Q: The target is an HPt domain-containing protein from Rhodospirillales: MDRDVSAIEAQIQAKLRDSFLASAQERLDLSINAFEEFVAERGEDALDAVARANHDLKGMGDSFGFPSITLIAMRIEEVLKSSPAGEPGPAQGLRECFQLMNSILAEGTDPGVEATAQQLG

The starting design is a 94-residue minibinder: SEREKRIKEIKEERFDVEDVLFMINMSIKQLEEVVDFLKEVKEEIDEDEEDLKEYVEDLEKSLEDKIKALKPFRKRKKKRLAILNEILEEVLNQ

The predicted pose of the binder on its target:
Amino acid sequence: MDRDVSAIEAQIQAKLRDSFLASAQERLDLSINAFEEFVAERGEDALDAVARANHDLKGMGDSFGFPSITLIAMRIEEVLKSSPAGEPGPAQGLRECFQLMNSILAEGTDPGVEATAQQLG
Amino acid sequence: SEREKRIKEIKEERFDVEDVLFMINMSIKQLEEVVDFLKEVKEEIDEDEEDLKEYVEDLEKSLEDKIKALKPFRKRKKKRLAILNEILEEVLNQ
Repeated sequence: MDRDVSAIEAQIQAKLRDSFLASAQERLDLSINAFEEFVAERGEDALDAVARANHDLKGMGDSFGFPSITLIAMRIEEVLKSSPAGEPGPAQGLRECFQLMNSILAEGTDPGVEATAQQLG
Repeated sequence: SEREKRIKEIKEERFDVEDVLFMINMSIKQLEEVVDFLKEVKEEIDEDEEDLKEYVEDLEKSLEDKIKALKPFRKRKKKRLAILNEILEEVLNQ
């Protein structure tokens, strides 16, 4: 093990980043599963679960150096508030947001809010 | 209505408290993981590297102190959440 302070700090940062990515992935999976359950018409509890999971992701993103996750979560909240969730258009929009968030978490690197905003349209 | 406004205000505070609890729980989890890592590192530091050992020990203690401070705060927020749920039930039953 590298024993200088700089190496220890880098290992701590790597552990914090890995912990964030795992927690964010768990929240995203909850959101995706709840959304698909809502589309199958299981009721408003599923939609509330989507809203809660994405609110958590919104707070996590900024706090842990992934502002693109926050930006995508904000778009998801906007769509949920302004559209009948489950309609084909809004549903496809939400799925595209989930896919983009998934790719950022899988990559483990934030692509930057400008690039993310362009992909969100 | 005044009743609908009161319900909305209670639900908004409940949502905010739940948000704080989520962030506190996540913070405690991450702090505990770093503390466990520092305990492993401490076992690997050579006895002649006193400055590094002191750095790791001081950091470990600082993080343990933060965990200690967060746990009572978490307990108070859990209590507030329980109160808000009771108030909301009472208002909904009026």

Where do they meet?

A: The binder's first helix lies along a mostly helical target surface, from Arg52, His55 and Asp56, across nonpolar Met60, Phe64, Phe20 and Leu16, to Ile12 and Ile8. Its second helix meets the target's N-terminal end. All structures here are models, so every effect on binding is a prediction, not a measurement.

Q: What happens when binder Asp19 goes to Lys and Asp46 to His?

A: The design ranks level with the start, which remains the incumbent. Lys19 gives up a salt bridge to target Arg52 but escapes the like charge of target Asp56, and rests on target His55 and Gly59. In a binder loop, His46 gains a hydrogen bond to the backbone of target Met1. Gains and losses may cancel.

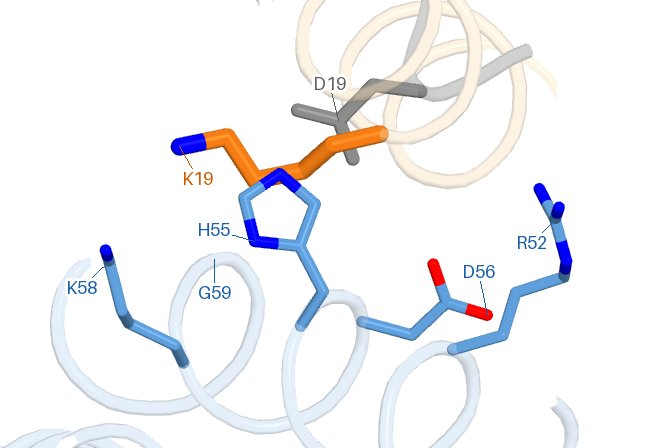
Asp19 to Lys near target Arg52, His55 and Asp56, with the old side chain gray, the new one orange and target residues blue. Only one of the repeated predictions is pictured each time, with dashes for its possible hydrogen bonds; a bond that most other predictions lack is treated as absent in the text.

Q: What about Phe37 to Glu with Tyr55 to Ile?

A: It ranks far lower, and its placement on the target is uncertain. Phe37 lies against target Gln11, Ile12 and Lys15, while Tyr55 covers target Val5 and hydrogen-bonds to Glu9. A carboxylate probably suits Ile12 poorly, and isoleucine cannot make that bond.

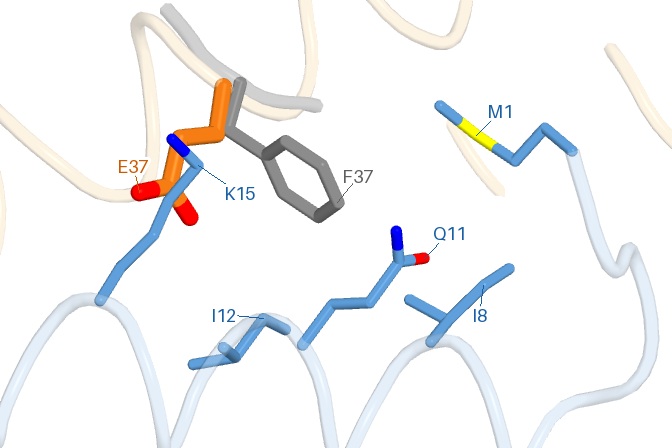
Phe37 to Glu, laid onto the incumbent's pose, beside target Gln11, Ile12 and Lys15.

Q: And Phe22 to Met with Gln30 to Lys?

A: This also ranks far lower, with no reliable binding mode. Phe22 spans target Arg27, Asp56 and Met60, and Gln30 sits among target Leu16, Ser19 and Phe64. Losing a flat ring or putting a charge on a greasy patch could each be responsible.

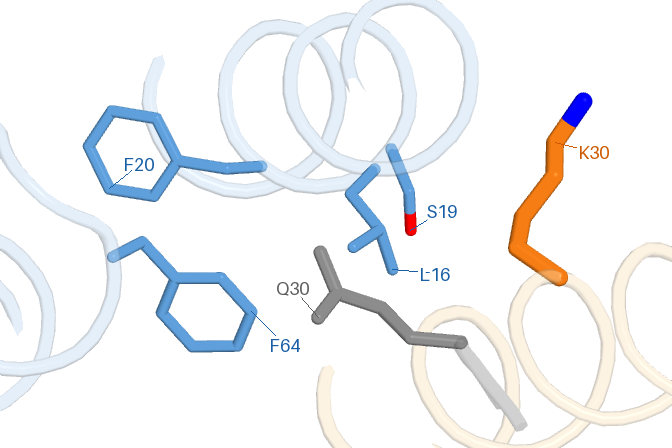
Gln30 to Lys among target Leu16, Ser19, Phe20 and Phe64.

Q: Suppose Glu18 goes to Phe, Val41 to Asp and Leu52 to Lys.

A: The ranking falls steeply, and the model cannot place the binder confidently. Glu18's salt bridge to target Arg52 becomes impossible. Val41 and Leu52, both against target Ile8, become charged, which is probably costly beside a hydrocarbon side chain.

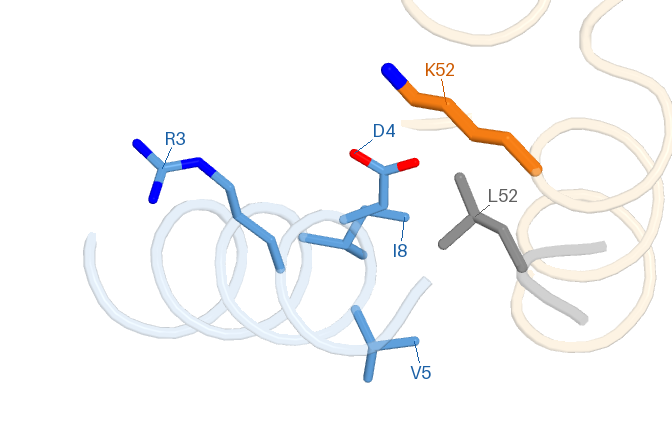
Leu52 to Lys beside target Arg3, Asp4, Val5 and Ile8.

Q: How do Asp16 to Asn and Met26 to Leu fare?

A: They rank about even, so the incumbent stays. Binder position 16 makes no lasting contact either way. Leu26 keeps target Met60 and Phe64 but loses Phe20 and Ser23, and binder Gln30 loses its hydrogen bond to the backbone of target Leu16. Leucine seems to cover the essential part of the patch.

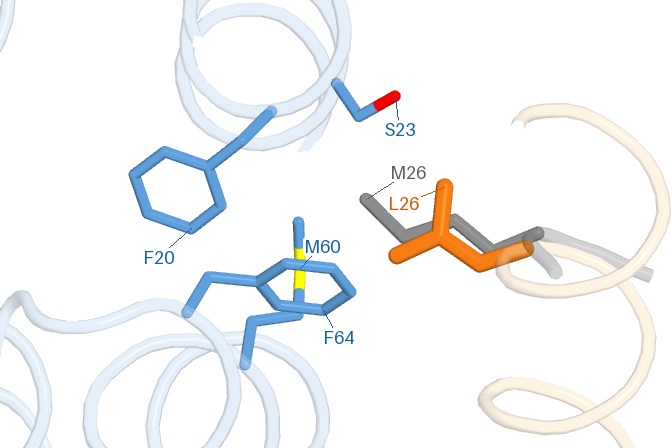
Met26 to Leu near target Phe20, Ser23, Met60 and Phe64.

Q: What of Glu18 to Tyr with Leu59 to Trp?

A: That design ranks lower. Tyr18 trades the salt bridge with target Arg52 for a hydrogen bond to Asp56. Leu59 only grazes target Ile12, whereas Trp59 presses on Ile8, Glu9 and Ile12. However, binder Met26, Gln30 and Leu52 each lose packing, so the added bulk may unsettle the fit.

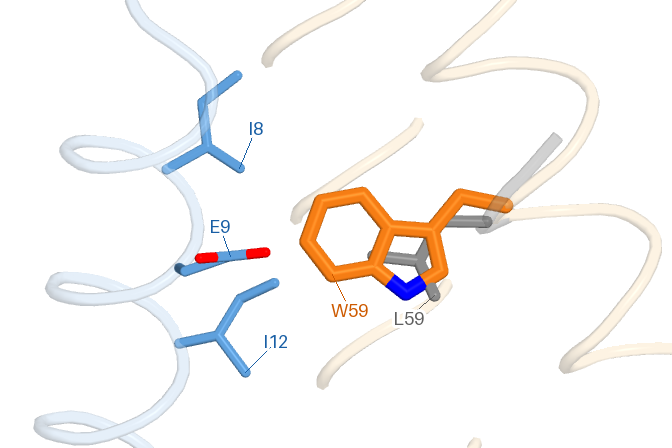
Leu59 to Trp against target Ile8, Glu9 and Ile12.

Q: And Asp46 to Asn with Leu52 to Tyr?

A: Lower than the incumbent. Leu52 nestles against target Arg3, Asp4, Val5 and Ile8, but Tyr52 reaches only Met1 and Arg3, and Asn46 just brushes Arg3. Although binder Leu38 picks up target Ile8, the larger ring seems a poorer fit for this corner.

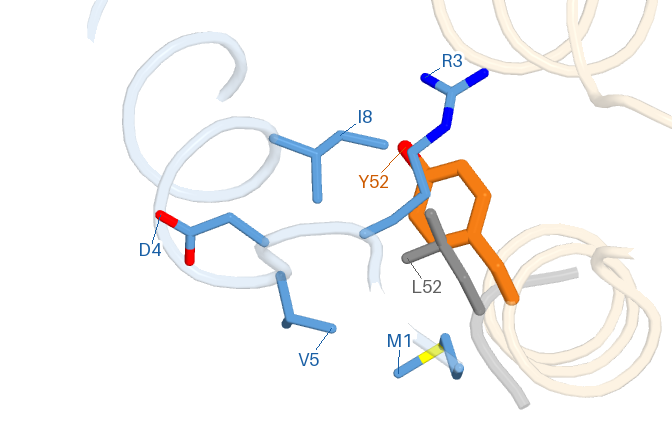
Leu52 to Tyr near target Met1, Arg3, Val5 and Ile8.

Q: What if Phe15 and Asp19 both go to Tyr?

A: The rank barely moves, and neither is kept. Tyr15 still lies on target Arg52 and His55, without the backbone hydrogen bond to Arg52. Tyr19 rests on target His55 and Gly59, shedding both the salt bridge and the repulsion. That acid appears dispensable.

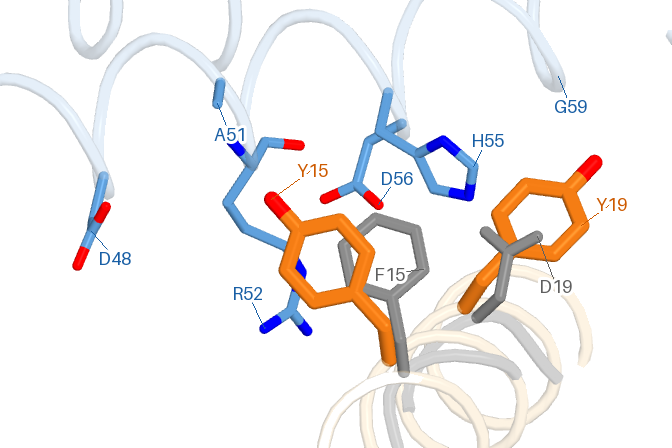
Asp19 to Tyr and Phe15 to Tyr around target Arg52, His55 and Asp56.

Q: How about Glu33 to Lys with Glu49 to Tyr?

A: The pair ranks lower. Glu33 accepts a hydrogen bond from target Ser19, which Lys33 scarcely reaches. Loop residue Glu49 skims target Arg3, while Tyr49 has no stable partner. The lost bond is a plausible cause, though the substitutions are not separated.

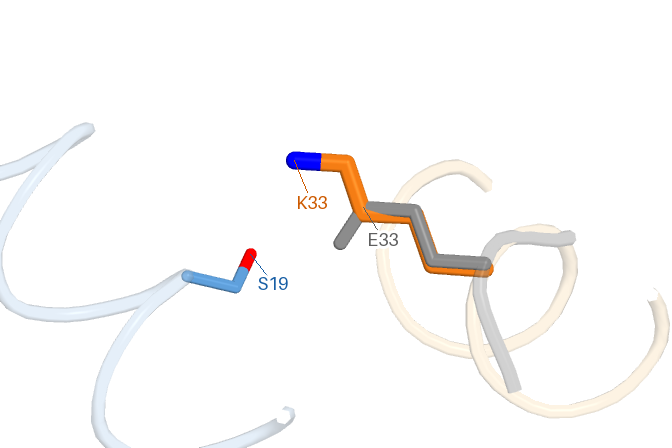
Glu33 to Lys beside target Ser19.

Q: What comes of Ser27 to His with Gln30 to Phe?

A: This ranks higher and becomes the incumbent. Phe30 forgoes glutamine's hydrogen bond but keeps target Leu16, Ser19 and Phe64 and adds Phe20, which binder Met26 releases. His27 meets target Phe64, where serine had no steady contact, and binder Lys29 gains a hydrogen bond to target Ser23. Rings likely suit this aromatic patch, though either substitution could supply the gain.

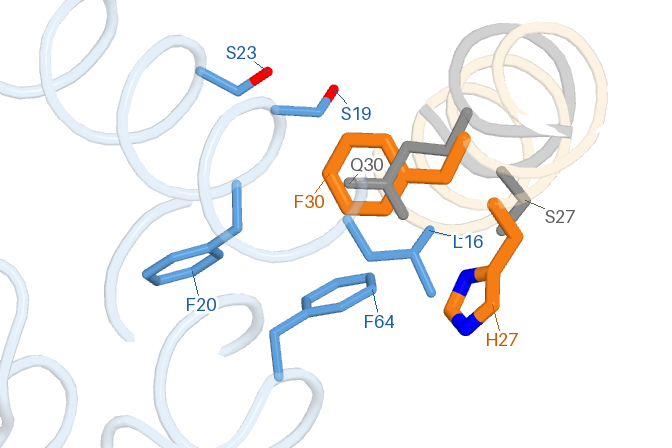
Gln30 to Phe and Ser27 to His near target Leu16, Phe20 and Phe64.

Q: From there, what about Val34 to Ala with Glu44 to Asp?

A: Trimming both ranks far lower. Val34 fits against target Ile12 and Leu16, while Ala34 hardly reaches Ile12. The incumbent's Glu44 forms a salt bridge with target Arg3, which Asp44 loses. Reach seems to matter even when the chemistry is conserved.

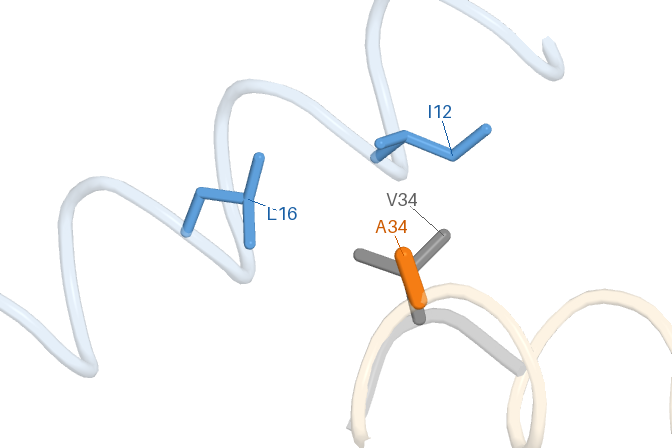
Val34 to Ala beside target Ile12 and Leu16.

Q: And Phe22 to Trp, Glu33 to Asn and Tyr55 to Arg?

A: The design lands far lower, without a dependable pose. Tryptophan may crowd Phe22's place by target Arg27 and Met60, asparagine may fall short of target Ser19, and arginine removes the ring over target Val5. Their shares of the loss are unknown.

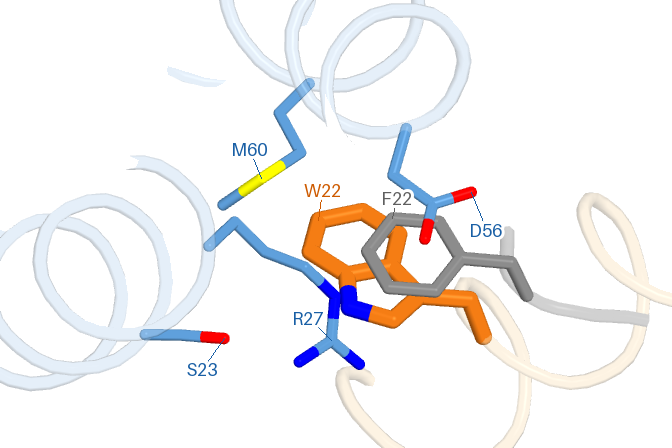
Phe22 to Trp near target Arg27, Asp56 and Met60.

Q: What do Phe30 to Ser and Phe37 to Tyr do?

A: They rank much lower. Tyr37 keeps the same partners, target Gln11, Ile12 and Lys15. Ser30 hydrogen-bonds to target Ser19 but abandons Leu16, Phe20 and Phe64, and binder Lys29 and Glu33 lose their hydrogen bonds. The contacts point toward position 30, although Tyr37 is not cleared.

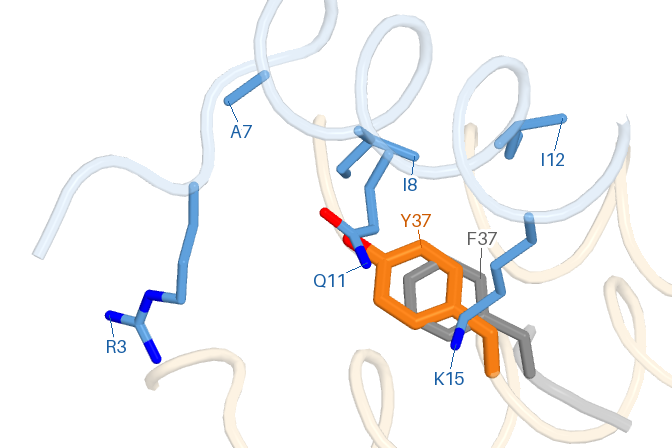
Phe37 to Tyr against target Gln11, Ile12 and Lys15.

Q: What about Met26 to Leu, now with Lys79 to Ala?

A: It ranks higher, and both are carried forward. Leu26 holds target Met60 and Phe64 while dropping Ser23, and binder position 79 stays off the interface. The contacts do not explain the gain. Leu26 appeared earlier in a design that ranked even, so Phe30 now covering target Phe20 may matter, or Ala79 may act indirectly.

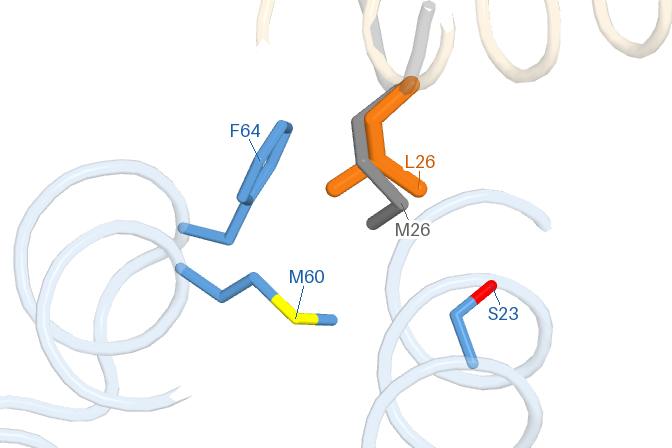
Met26 to Leu beside target Ser23, Met60 and Phe64.

Q: Next, Glu18 to Lys, Phe37 to Met and Val56 to Pro?

A: Far lower, with the binding mode unresolved. Lys18 would face target Arg52 with a like charge, and Met37 removes the ring over target Ile12. Val56 has little contact with target Ile8, but proline could disrupt the binder's second helix.

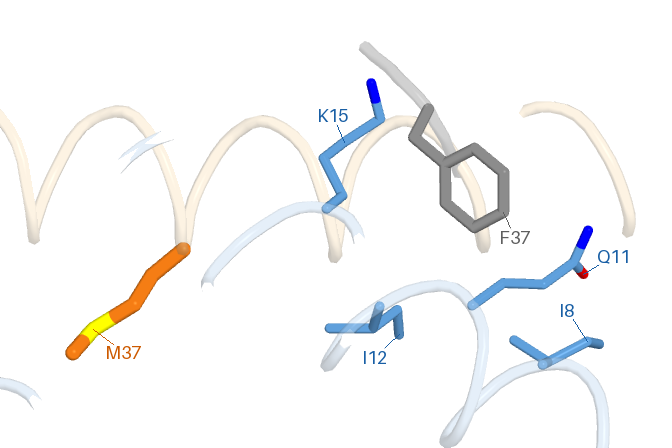
Phe37 to Met, laid onto the incumbent's pose, near target Gln11, Ile12 and Lys15.

Q: And Phe15 to Tyr with Leu26 to Ala?

A: The rank drops sharply. Ala26 loses target Met60 and Phe64, while Tyr15 keeps only its packing on target Arg52, losing His55 and the backbone hydrogen bond. Since Tyr15 was tolerated in another pairing, the missing leucine is the likelier cause.

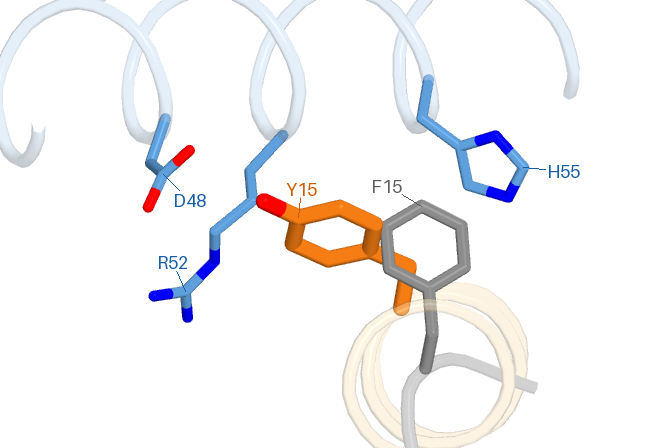
Phe15 to Tyr near target Asp48, Arg52 and His55.

Q: How does Glu18 to Trp fare with Leu52 to Tyr?

A: It ranks lower. Trp18 leans on target Asp56, and binder positions 18 and 19 both lose their salt bridges to target Arg52. Tyr52 leaves target Asp4, Val5 and Ile8 for Arg3. Binder Phe30 also shifts from target Leu16 to Ser23, suggesting a disturbed fit.

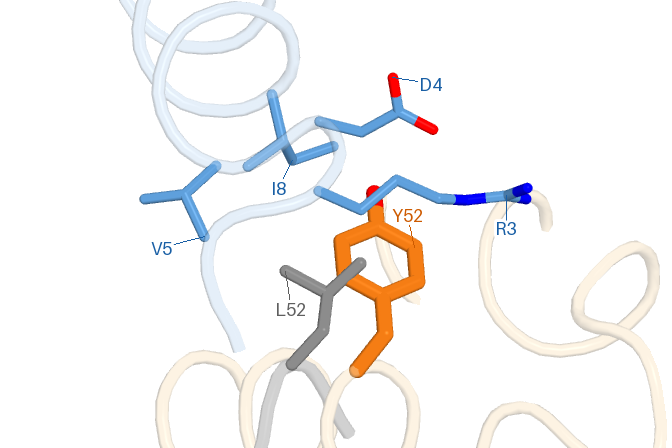
Leu52 to Tyr among target Arg3, Asp4, Val5 and Ile8.

Q: What about Arg14 to Ile, Asp19 to Gly and Glu64 to Lys?

A: These rank higher and are all kept. Binder positions 14 and 64 have no steady target contact before or after. Gly19 gives up the salt bridge to target Arg52 and the repulsion from Asp56, and binder Phe15 gains target Ala51. Lysine and tyrosine also removed that acid, in designs that ranked even, so extra room or the accompanying substitutions may matter.

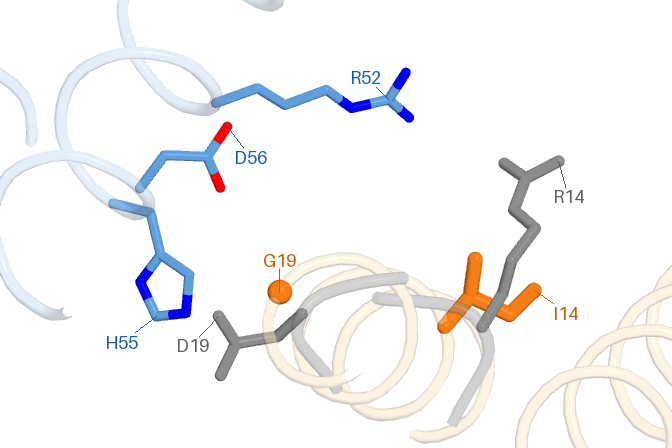
Asp19 to Gly and Arg14 to Ile, with target Arg52, His55 and Asp56.

Q: Which design is best overall?

A: That last one, with Ile14, Gly19, Leu26, His27, Phe30, Lys64 and Ala79. It ranks far higher than the start, and its predicted interface is confident: SEREKRIKEIKEEIFDVEGVLFMINLHIKFLEEVVDFLKEVKEEIDEDEEDLKEYVEDLEKSLKDKIKALKPFRKRKKARLAILNEILEEVLNQ

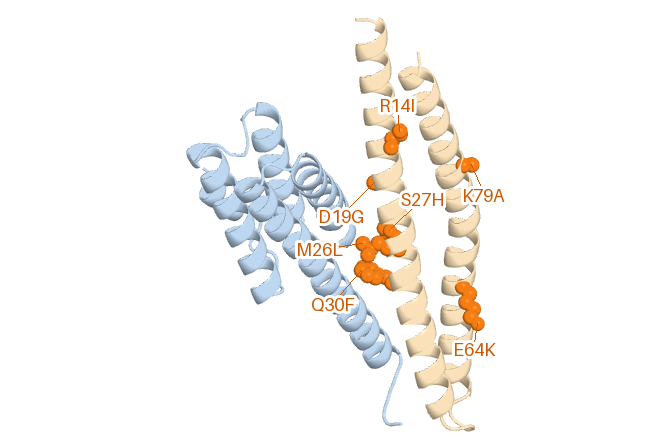
The final complex, with the target pale blue, the binder pale orange and side chains that differ from the start as orange spheres.

Q: What does this target want from a binder?

A: The predictions favor a continuous nonpolar stripe. Binder Phe22, Met23, Leu26, His27 and Phe30 together cover target Met60, Phe64, Phe20 and Leu16. Binder Val34, Phe37, Val41 and Leu52 extend the stripe over target Ile12 and Ile8, with Phe15 on target His55 and Tyr55 on target Val5 and Glu9 at opposite ends. Glutamates at binder positions 18, 33 and 44 suit target Arg52, Ser19 and Arg3, while position 19 needs no acid.

Most substitutions come in groups, so individual credit is uncertain. Still, the predictions argue against adding charges to the stripe, shrinking binder positions 26, 30 or 34 to alanine or serine, replacing those glutamates, or putting bulky rings at 52 or 59.